The target is a DUF262 domain-containing protein from Bacillota.

Target sequence: MSNMQLDYTDITDIFKEKLKIENIVKKISSIFLNPRYANKIDYKPYFQRNYVWDEEKATYFIESILLGTEVPPLVLFQTRDKNEVIDGRQRYETIERFLNDKLVLKEKGLHSLKLLSGKKYSQLDESTRELFEETRVRILQFNVVDEPKLDDDKEDKKRNFSEI

Starting binder sequence: SSEELLELVYSLLEEAGKEDDDVDAEEYLKAIANRFGGPKEIAAALFSLIYSRLRRRFPGMSPGEASRISSEGLYELIKRLKEEEEKQ

Predicted complex (target, then binder):
């Protein structure tokens, strides 16, 4: 209850202070295999602390990527010097676990690519690994731009939600 | 209507909670509120989530319309939460 201290002033302040919204497309390799970017992502669960997808659901998701299904957008919110995963934590962690050989593809989760049953990422052939790594993921990144000014000037020069 | 907009917002939060963390909308909302350290960040995070899920559900919606509906939806959500707090 004390943590839910929002009021209508907070909404007004957000719209006056330029919520910056970026629509970014990145390859899986650029997100997960580039340490400068990956190390800035905070995806740890803040209320359950656990990865909750079972192996069948995770397998189905990995298969969908290999079949060319568009990954639903990841939503990142910048706080201080980290990018918090607001939406898509399970998708993010599933990809991360697969790239680190922590997910074995299960037959029950595969609907089309049955030959991948029992394989980890490192056991895929090179062309299949490349297909996975080159898959593009949409990222919707948000941050609040802090401005110390206190007068009406903030309202006139904002392109708040129109940039998106 | 305000009731329809609030129902939409809770539906979007339910999708997010069940897809990613297998939790309902209210539990997911509380987790977001506890994660961030200030009212502006919480409101911005909630807006960002609502906006993203709204555009995903309605891909033909213009960015301007999505922003308007999301801000109005956030307004109704905060109003509902304040009303529930007053009942306690």
């Amino acid at each position: 209850m004390s943590n839910m201290q929002l009021d209508y002033t907070d909404i007004t302040d957000i719209f006056k202070e330029k919520l910056k919204i970026e629509n970014i497309v990145k390859k899986i390799s650029s997100i997960f295999l580039n340490p400068r970017y990956a190390n800035k992502i905070d995806y740890k669960p803040y209320f359950q602390r656990n990865y909750v997808w079972d192996e069948e659901k995770a397998t189905y998701f990995i298969e969908s990527i290999l079949l060319g299904t568009e990954v639903p957008p990841l939503v990142l919110f910048q706080t201080r010097d980290k990018n918090e995963v607001i939406d898509g934590r399970q998708r993010y962690e599933t990809i991360e676990r697969f790239l680190n050989d922590k997910l074995v593809l299960k037959e029950k989760g595969l609907h089309s690519l049955k030959l991948l049953s029992g394989k980890k990422y490192s056991q895929l052939d090179e062309s299949t690994r490349e297909l996975f790594e080159e898959t593009r993921v949409r990222i919707l990144q948000f941050n609040v731009v802090d401005e110390p000014k206190l007068d009406d000037d903030k309202e006139d020069k904002k392109r708040n939600f129109s940039e998106i | 209507s305000s009731e329809e907009l609030l129902e939409l917002v809770y539906s979007l939060l339910e999708e997010a909670g069940k897809e990613d963390d297998d939790v309902d909308a209210e539990e997911y909302l509380k987790a977001i509120a506890n994660r961030f350290g200030g009212p502006k960040e919480i409101a911005a995070a909630l807006f960002s989530l609502i906006y993203s899920r709204l555009r995903r559900r309605f891909p033909g919606m213009s960015p301007g319309e999505a922003s308007r509906i999301s801000s109005e939806g956030l307004y109704e959500l905060i109003k509902r939460l304040k009303e529930e707090e007053e009942k306690q």

Every structure and every verdict on binding here is a computer prediction, not a measurement.

Round 1 applies D21F/S48A/S67I to the starting minibinder, and the model finds the result more likely to bind. In the binder's first helix, Asp21 hydrogen-bonds to the target's Gln90, whereas Phe21 lies against the target's loop aromatics Tyr46 and Phe47, a natural setting for a ring. Ala48, in helix 3, keeps the serine's contact with target Phe142, and position 67, in helix 4, has no lasting contact either way. The pose also shifts, so this round cannot apportion the credit. The variant becomes the template.

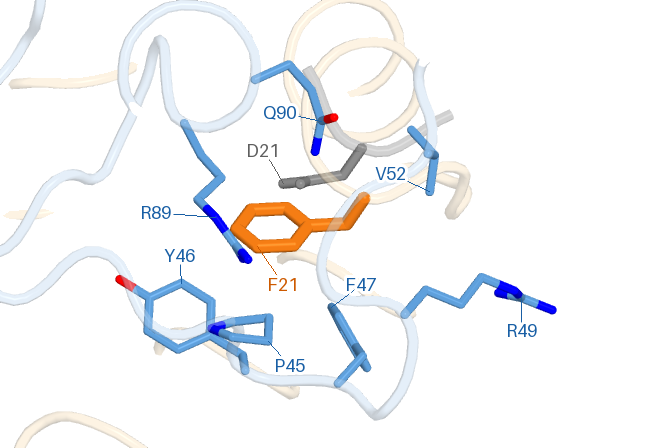
D21F near target Tyr46, Phe47 and Gln90, with the old side chain gray, the new one orange and target residues blue. Dashes in these pictures mark polar contacts in a single prediction; the description keeps to bonds found in a majority of the models.

Round 2 tries R56Y/K82F, which is predicted to be less likely to bind. Tyr56, in helix 3, keeps the arginine's contact with target Pro72 and removes a positive charge near target Arg91. In helix 4, Lys82 only grazes the target's Met4, while Phe82 packs against both Met4 and Tyr8. These changes look helpful and do not explain the decline. The template stays.

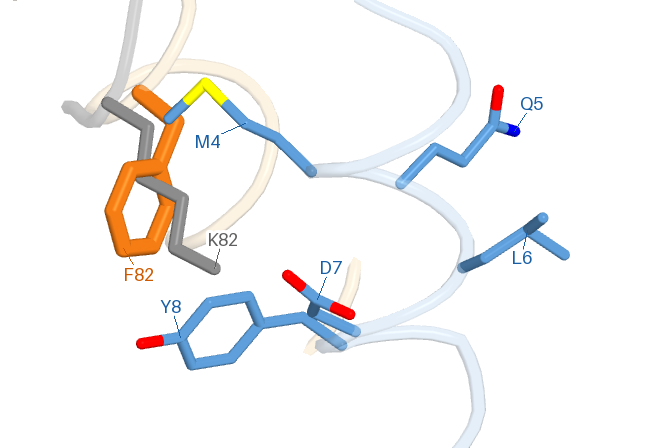
K82F beside target Met4, Leu6 and Tyr8.

With R35H/F36W in round 3, the modelled likelihood of binding rises. At the end of helix 2, Arg35 forms salt bridges with the target's Asp42 and Glu84; His35 instead hydrogen-bonds to Glu84 and rests on Pro45 and Tyr46. In the following binder loop, Trp36 keeps the phenylalanine's contacts with target Phe77 and Glu84 and exchanges Thr79 for Ile86. Close ring packing may be worth more here than exposed salt bridges, though neither substitution is tested alone. Both enter the template.

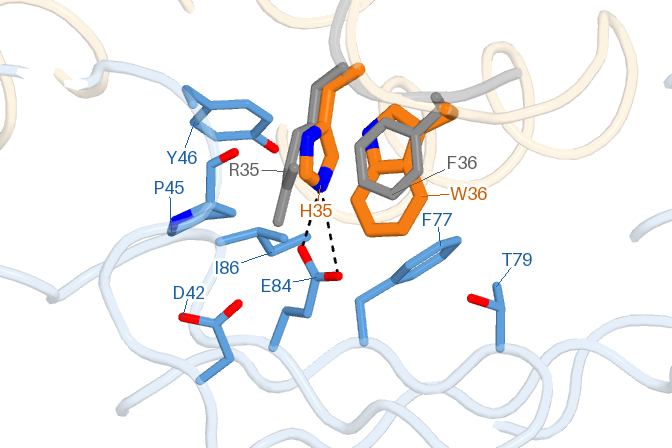
F36W and R35H among target Asp42, Tyr46, Phe77, Glu84 and Ile86.

Round 4 brings K40R/F47W/L49F, all in helix 3, and by the model binding becomes far less likely. Arg40 leaves the target's Ile14 for salt bridges with Asp13 and Glu17. Trp47 retains target Leu19 and Phe142 but trades Phe15 for Ile21, and Phe49 keeps target Asp87 while losing Ile86. The pose moves, and binder Ala45 parts from target Phe77. The larger side chains may keep the helix from seating closely. None is retained.

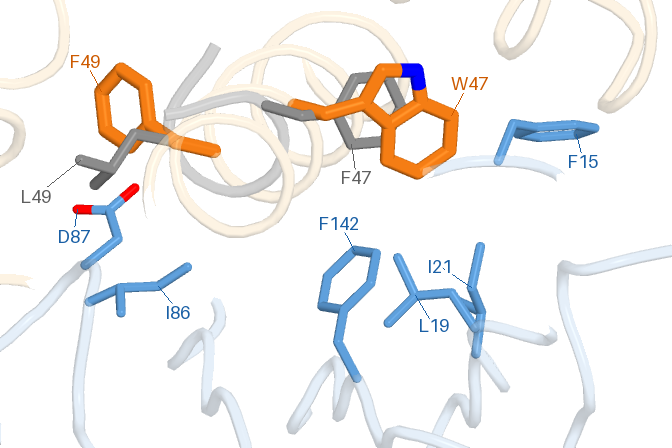
F47W and L49F with target Phe15, Leu19, Ile21, Ile86, Asp87 and Phe142.

Round 5 makes the single substitution E41L, giving a design the model rates more likely to bind. Glu41, early in helix 3, only brushes the target's Phe77, Thr79 and Arg80. Leu41 packs against Val144 on a target strand, and binder His35 adds packing with target Glu84. Replacing a little-used charge with a hydrophobic contact is the probable benefit. Leu41 joins the template.

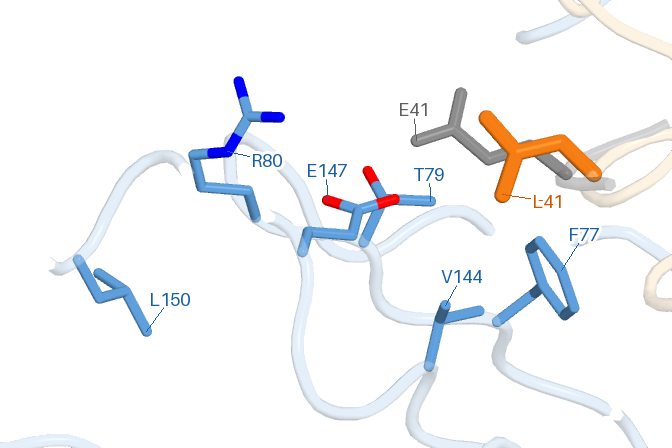
E41L near target Phe77, Thr79, Arg80 and Val144.

Y75W, in round 6, leaves the predicted chance of binding about the same. In helix 4, Tyr75 rests on the target's Tyr8, whereas Trp75 meets Ile14, and binder Leu74 loses target Ile11. One nonpolar contact seems to stand in for another. The template keeps tyrosine.

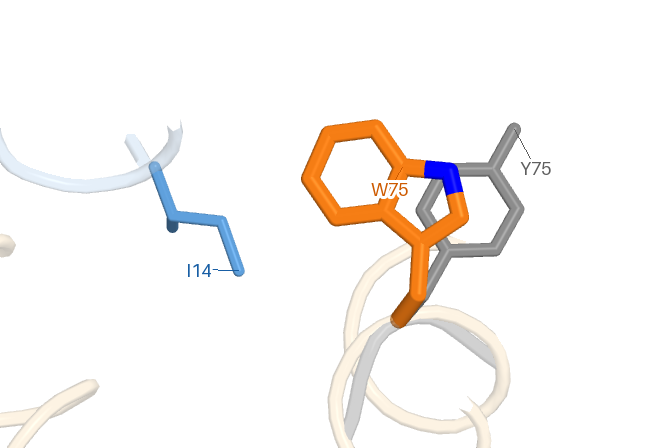
Y75W beside target Ile14, with the old binder laid onto the new pose.

Round 7 tests D22E, and the design is about as likely to bind as the template, by the model. Asp22, in the loop after helix 1, has no persistent partner, while the longer Glu22 reaches the target's Val52. An acid probably gains little from touching a valine, and the substitution is not kept.

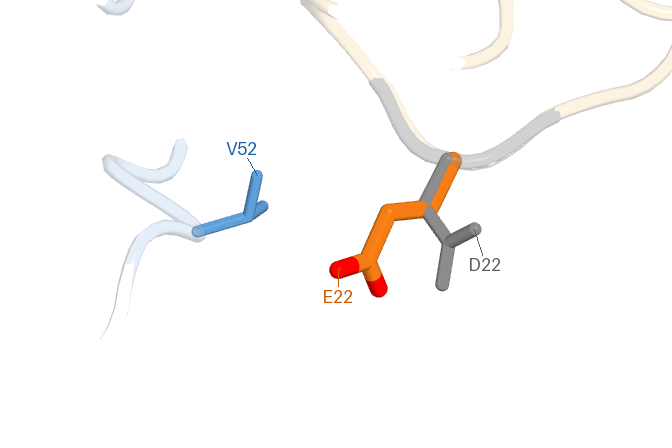
D22E beside target Val52, with the old binder laid onto the new pose.

In round 8, K40R/A43I/R53K lowers the predicted likelihood of binding. All three lie in helix 3. Arg40 gives up the lysine's contact with target Asp10, packs on Ile14, Phe15 and Pro148, and hydrogen-bonds to the Ile14 backbone, yet stays near the positive Lys18. Ile43 presses on target Leu6, Ile11 and Phe15, where alanine makes hardly any contact. Lys53 preserves the salt bridge with target Asp87. Binder Tyr51 loses target Ile21, but the contacts give no clear cause for the setback. The template is unchanged.

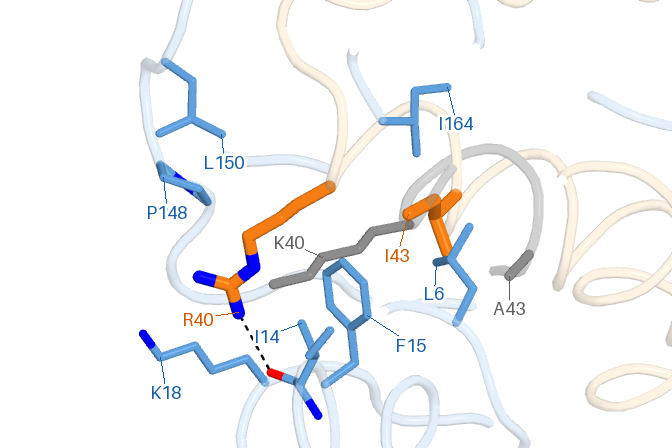
K40R and A43I near target Leu6, Ile14, Phe15, Lys18 and Pro148.

Round 9 combines H35S/P39E/L41F, which the model considers much less likely to bind. Ser35 still touches target Tyr46 but lacks the histidine's hydrogen bond and packing with Glu84. At the start of helix 3, Pro39 sits on target Leu6, while Glu39 merely skims Met4 and Gln5. Phe41 moves from target Val144 to Phe77, and in the shifted pose binder Trp36, Ala45 and Ala48 all lose Phe77. Disruption around that ring is a plausible cause, and the set is dropped.

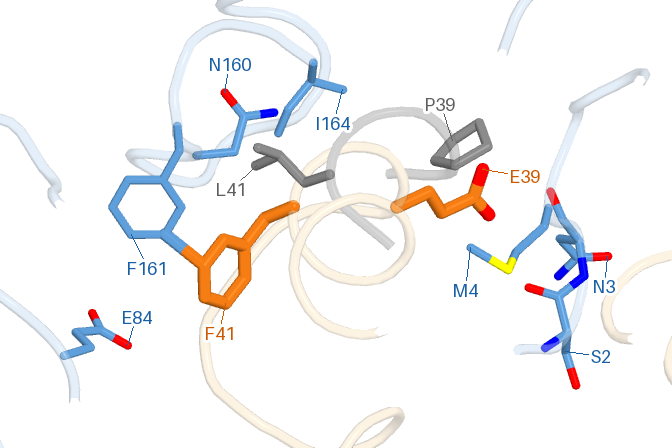
L41F and P39E with target Met4, Glu84 and Phe161.

D20L/L49V/P63V follows in round 10, and the modelled prospect of binding falls sharply. Asp20, in helix 1, hydrogen-bonds to the backbone of the target's Gly88, Arg89 and Gln90, where a helix begins and an acid can act as a cap. Leucine cannot do this, and only the bond from its own backbone to Gln90 survives. Val49 scarcely reaches target Ile86, whereas Leu49 covers Ile86 and Asp87. Position 63, in helix 4, stays clear of the target. The pose shifts, and binder Tyr28 loses its hydrogen bond to the target's Ile86 backbone. Losing these anchors likely matters, and the template stands.

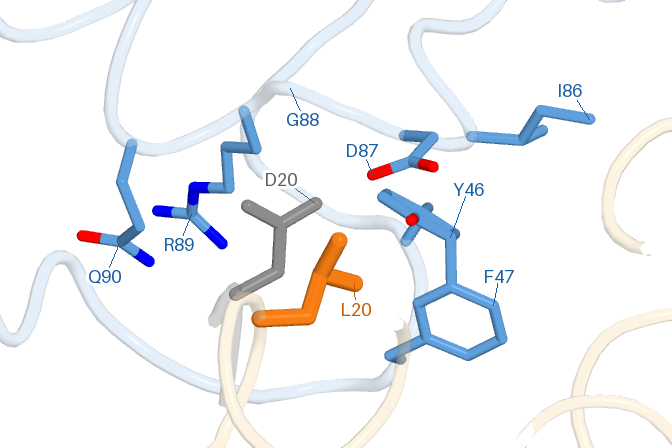
D20L at target Asp87, Gly88, Arg89 and Gln90.

Round 11 introduces E19D/A48V/S71D, and binding is predicted to be far less likely. The shorter Asp19, in helix 1, misses the glutamate's salt bridge with target Arg91. Val48 touches target Phe142 but not Phe77, while alanine fits against both. In helix 4, Asp71 trades the serine's packing on target Phe15 for a hydrogen bond to Tyr8. Binder Phe47 also loses target Phe142. Any of the three could be responsible, and none is carried forward.

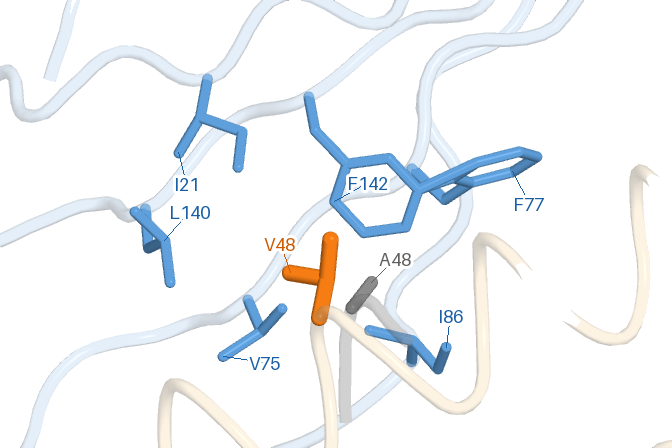
A48V among target Val75, Phe77, Ile86 and Phe142.

Round 12 restores a starting residue with A48S, and this makes the design far less likely to bind, by the model. Ala48 lies against the target's Phe77 and Phe142; with serine, no reliable pose emerges. The starting design does accommodate serine, but in this template the site appears to need something both small and nonpolar, perhaps because a buried hydroxyl finds no partner. Alanine stays.

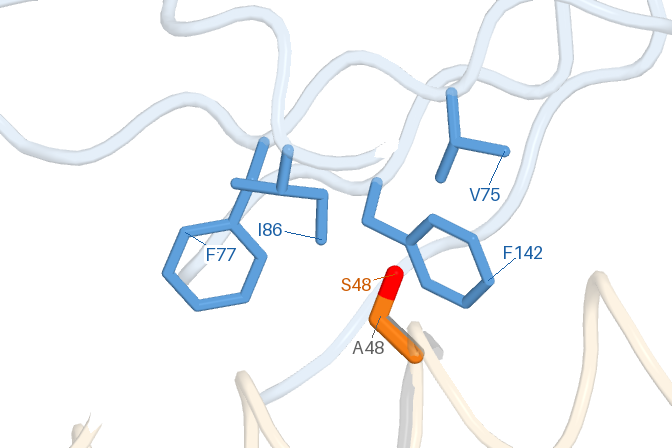
A48S near target Val75, Phe77, Ile86 and Phe142, with the variant laid onto the template's pose.

For S71P, in round 13, the model gives a much lower likelihood of binding. Ser71 packs against the target's Phe15, and the proline variant cannot be placed with confidence. Proline lacks the backbone NH that a helix needs, so it may distort helix 4 where it meets the target. Serine is retained.

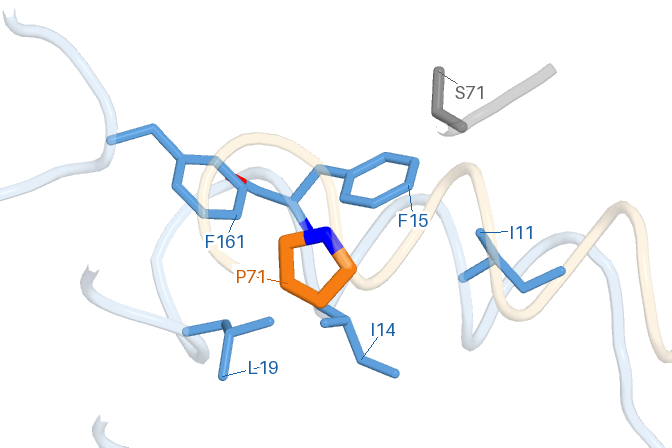
S71P near target Ile11, Ile14 and Phe15, with the variant laid onto the template's pose.

Round 14 makes K30R/A48D/E85Q, a variant far less likely to bind according to the model. Its pose is too uncertain to yield contacts. In the template, Lys30 in helix 2 has no regular partner, and Glu85 in helix 4 only grazes the target's Ser2 and Met4. Suspicion therefore falls on Asp48, which would put a charge against target Phe77 and Phe142, though it is not tested alone. All three are discarded.

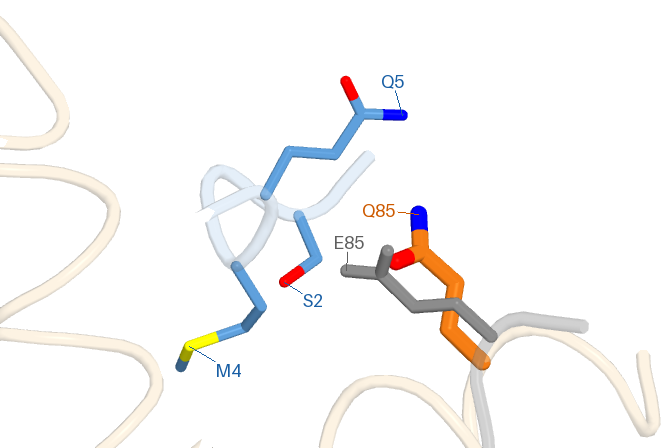
E85Q near target Ser2, Met4 and Gln5, with the variant laid onto the template's pose.

A33V/I67L, in round 15, makes binding neither noticeably more nor less likely in the model. In helix 2, Ala33 just brushes the target's Asn3 and Met4, while Val33 meets Arg159 and Phe161, the latter also contacting binder Pro39. Leu67 only skirts target Ile21. The new packing involves the end of the target chain, which may be too mobile to add much. The template remains as it is.

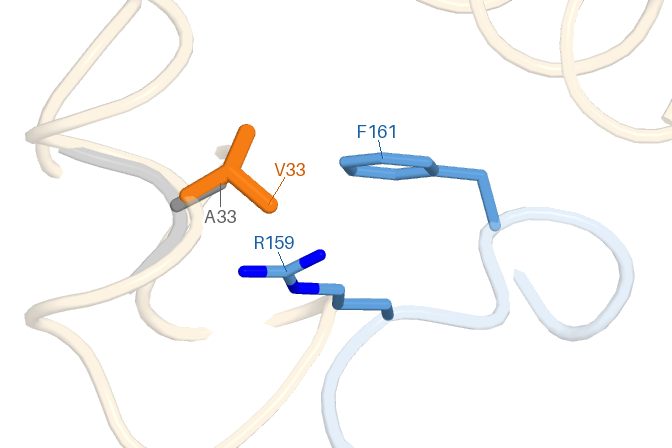
A33V beside target Arg159 and Phe161, with the old binder laid onto the new pose.

Round 16 tries F21D/A45I/R56K, and the predicted chance of binding drops steeply. Asp21 abandons the target's Tyr46 and Phe47, and neighbouring binder Asp20 loses its hold on target Arg89. In helix 3, Ile45 adds target Ile86 to the alanine's contact with Phe77, while Lys56 nearly loses target Pro72. The lost aromatic packing is consistent with round 1, although crowding at position 45 could also contribute. The substitutions are not kept.

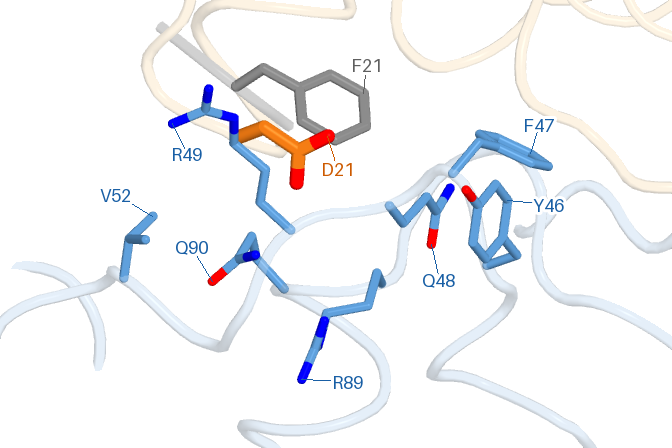
F21D near target Tyr46, Phe47, Arg89 and Gln90.

The best design is the template from round 5, carrying D21F/R35H/F36W/E41L/S48A/S67I. By the model it is far more likely to bind than the starting design, and its interface is predicted with confidence.

Final binder sequence: SSEELLELVYSLLEEAGKEDFDVDAEEYLKAIANHWGGPKLIAAALFALIYSRLRRRFPGMSPGEAIRISSEGLYELIKRLKEEEEKQ

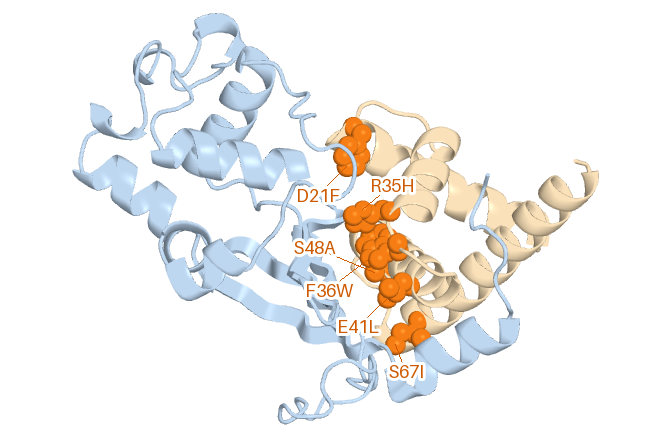
The whole final complex, with the target pale blue, the binder pale orange and the side chains that differ from the start shown as orange spheres.

The predictions favor a binder that lays helix 3 closely against the target's hydrophobic strands. The firmest evidence supports alanine at binder position 48, against target Phe77 and Phe142, and leucine at 41, against Val144. Around them, the best design uses binder Ala44 and Ala45 on target Phe77, Phe47 on Phe15 and Leu19, Leu49 on Ile86, and Tyr51 on Leu140 and Phe142. Grouped substitutions also point to rings at binder positions 21, 35 and 36, all touching target Tyr46, with His35 hydrogen-bonding to Glu84.

The polar anchors appear worth preserving: binder Asp20 on the target's Gly88 to Gln90 backbone, Glu19 with Arg91, Arg53 with Asp87, and Tyr28 with the Ile86 backbone. The model disfavors serine at binder position 48 and proline at 71, and, less certainly, charge or branching at 48 and extra bulk along helix 3. New contacts at the margins, from binder positions 22, 33 or 75, bring no predicted gain.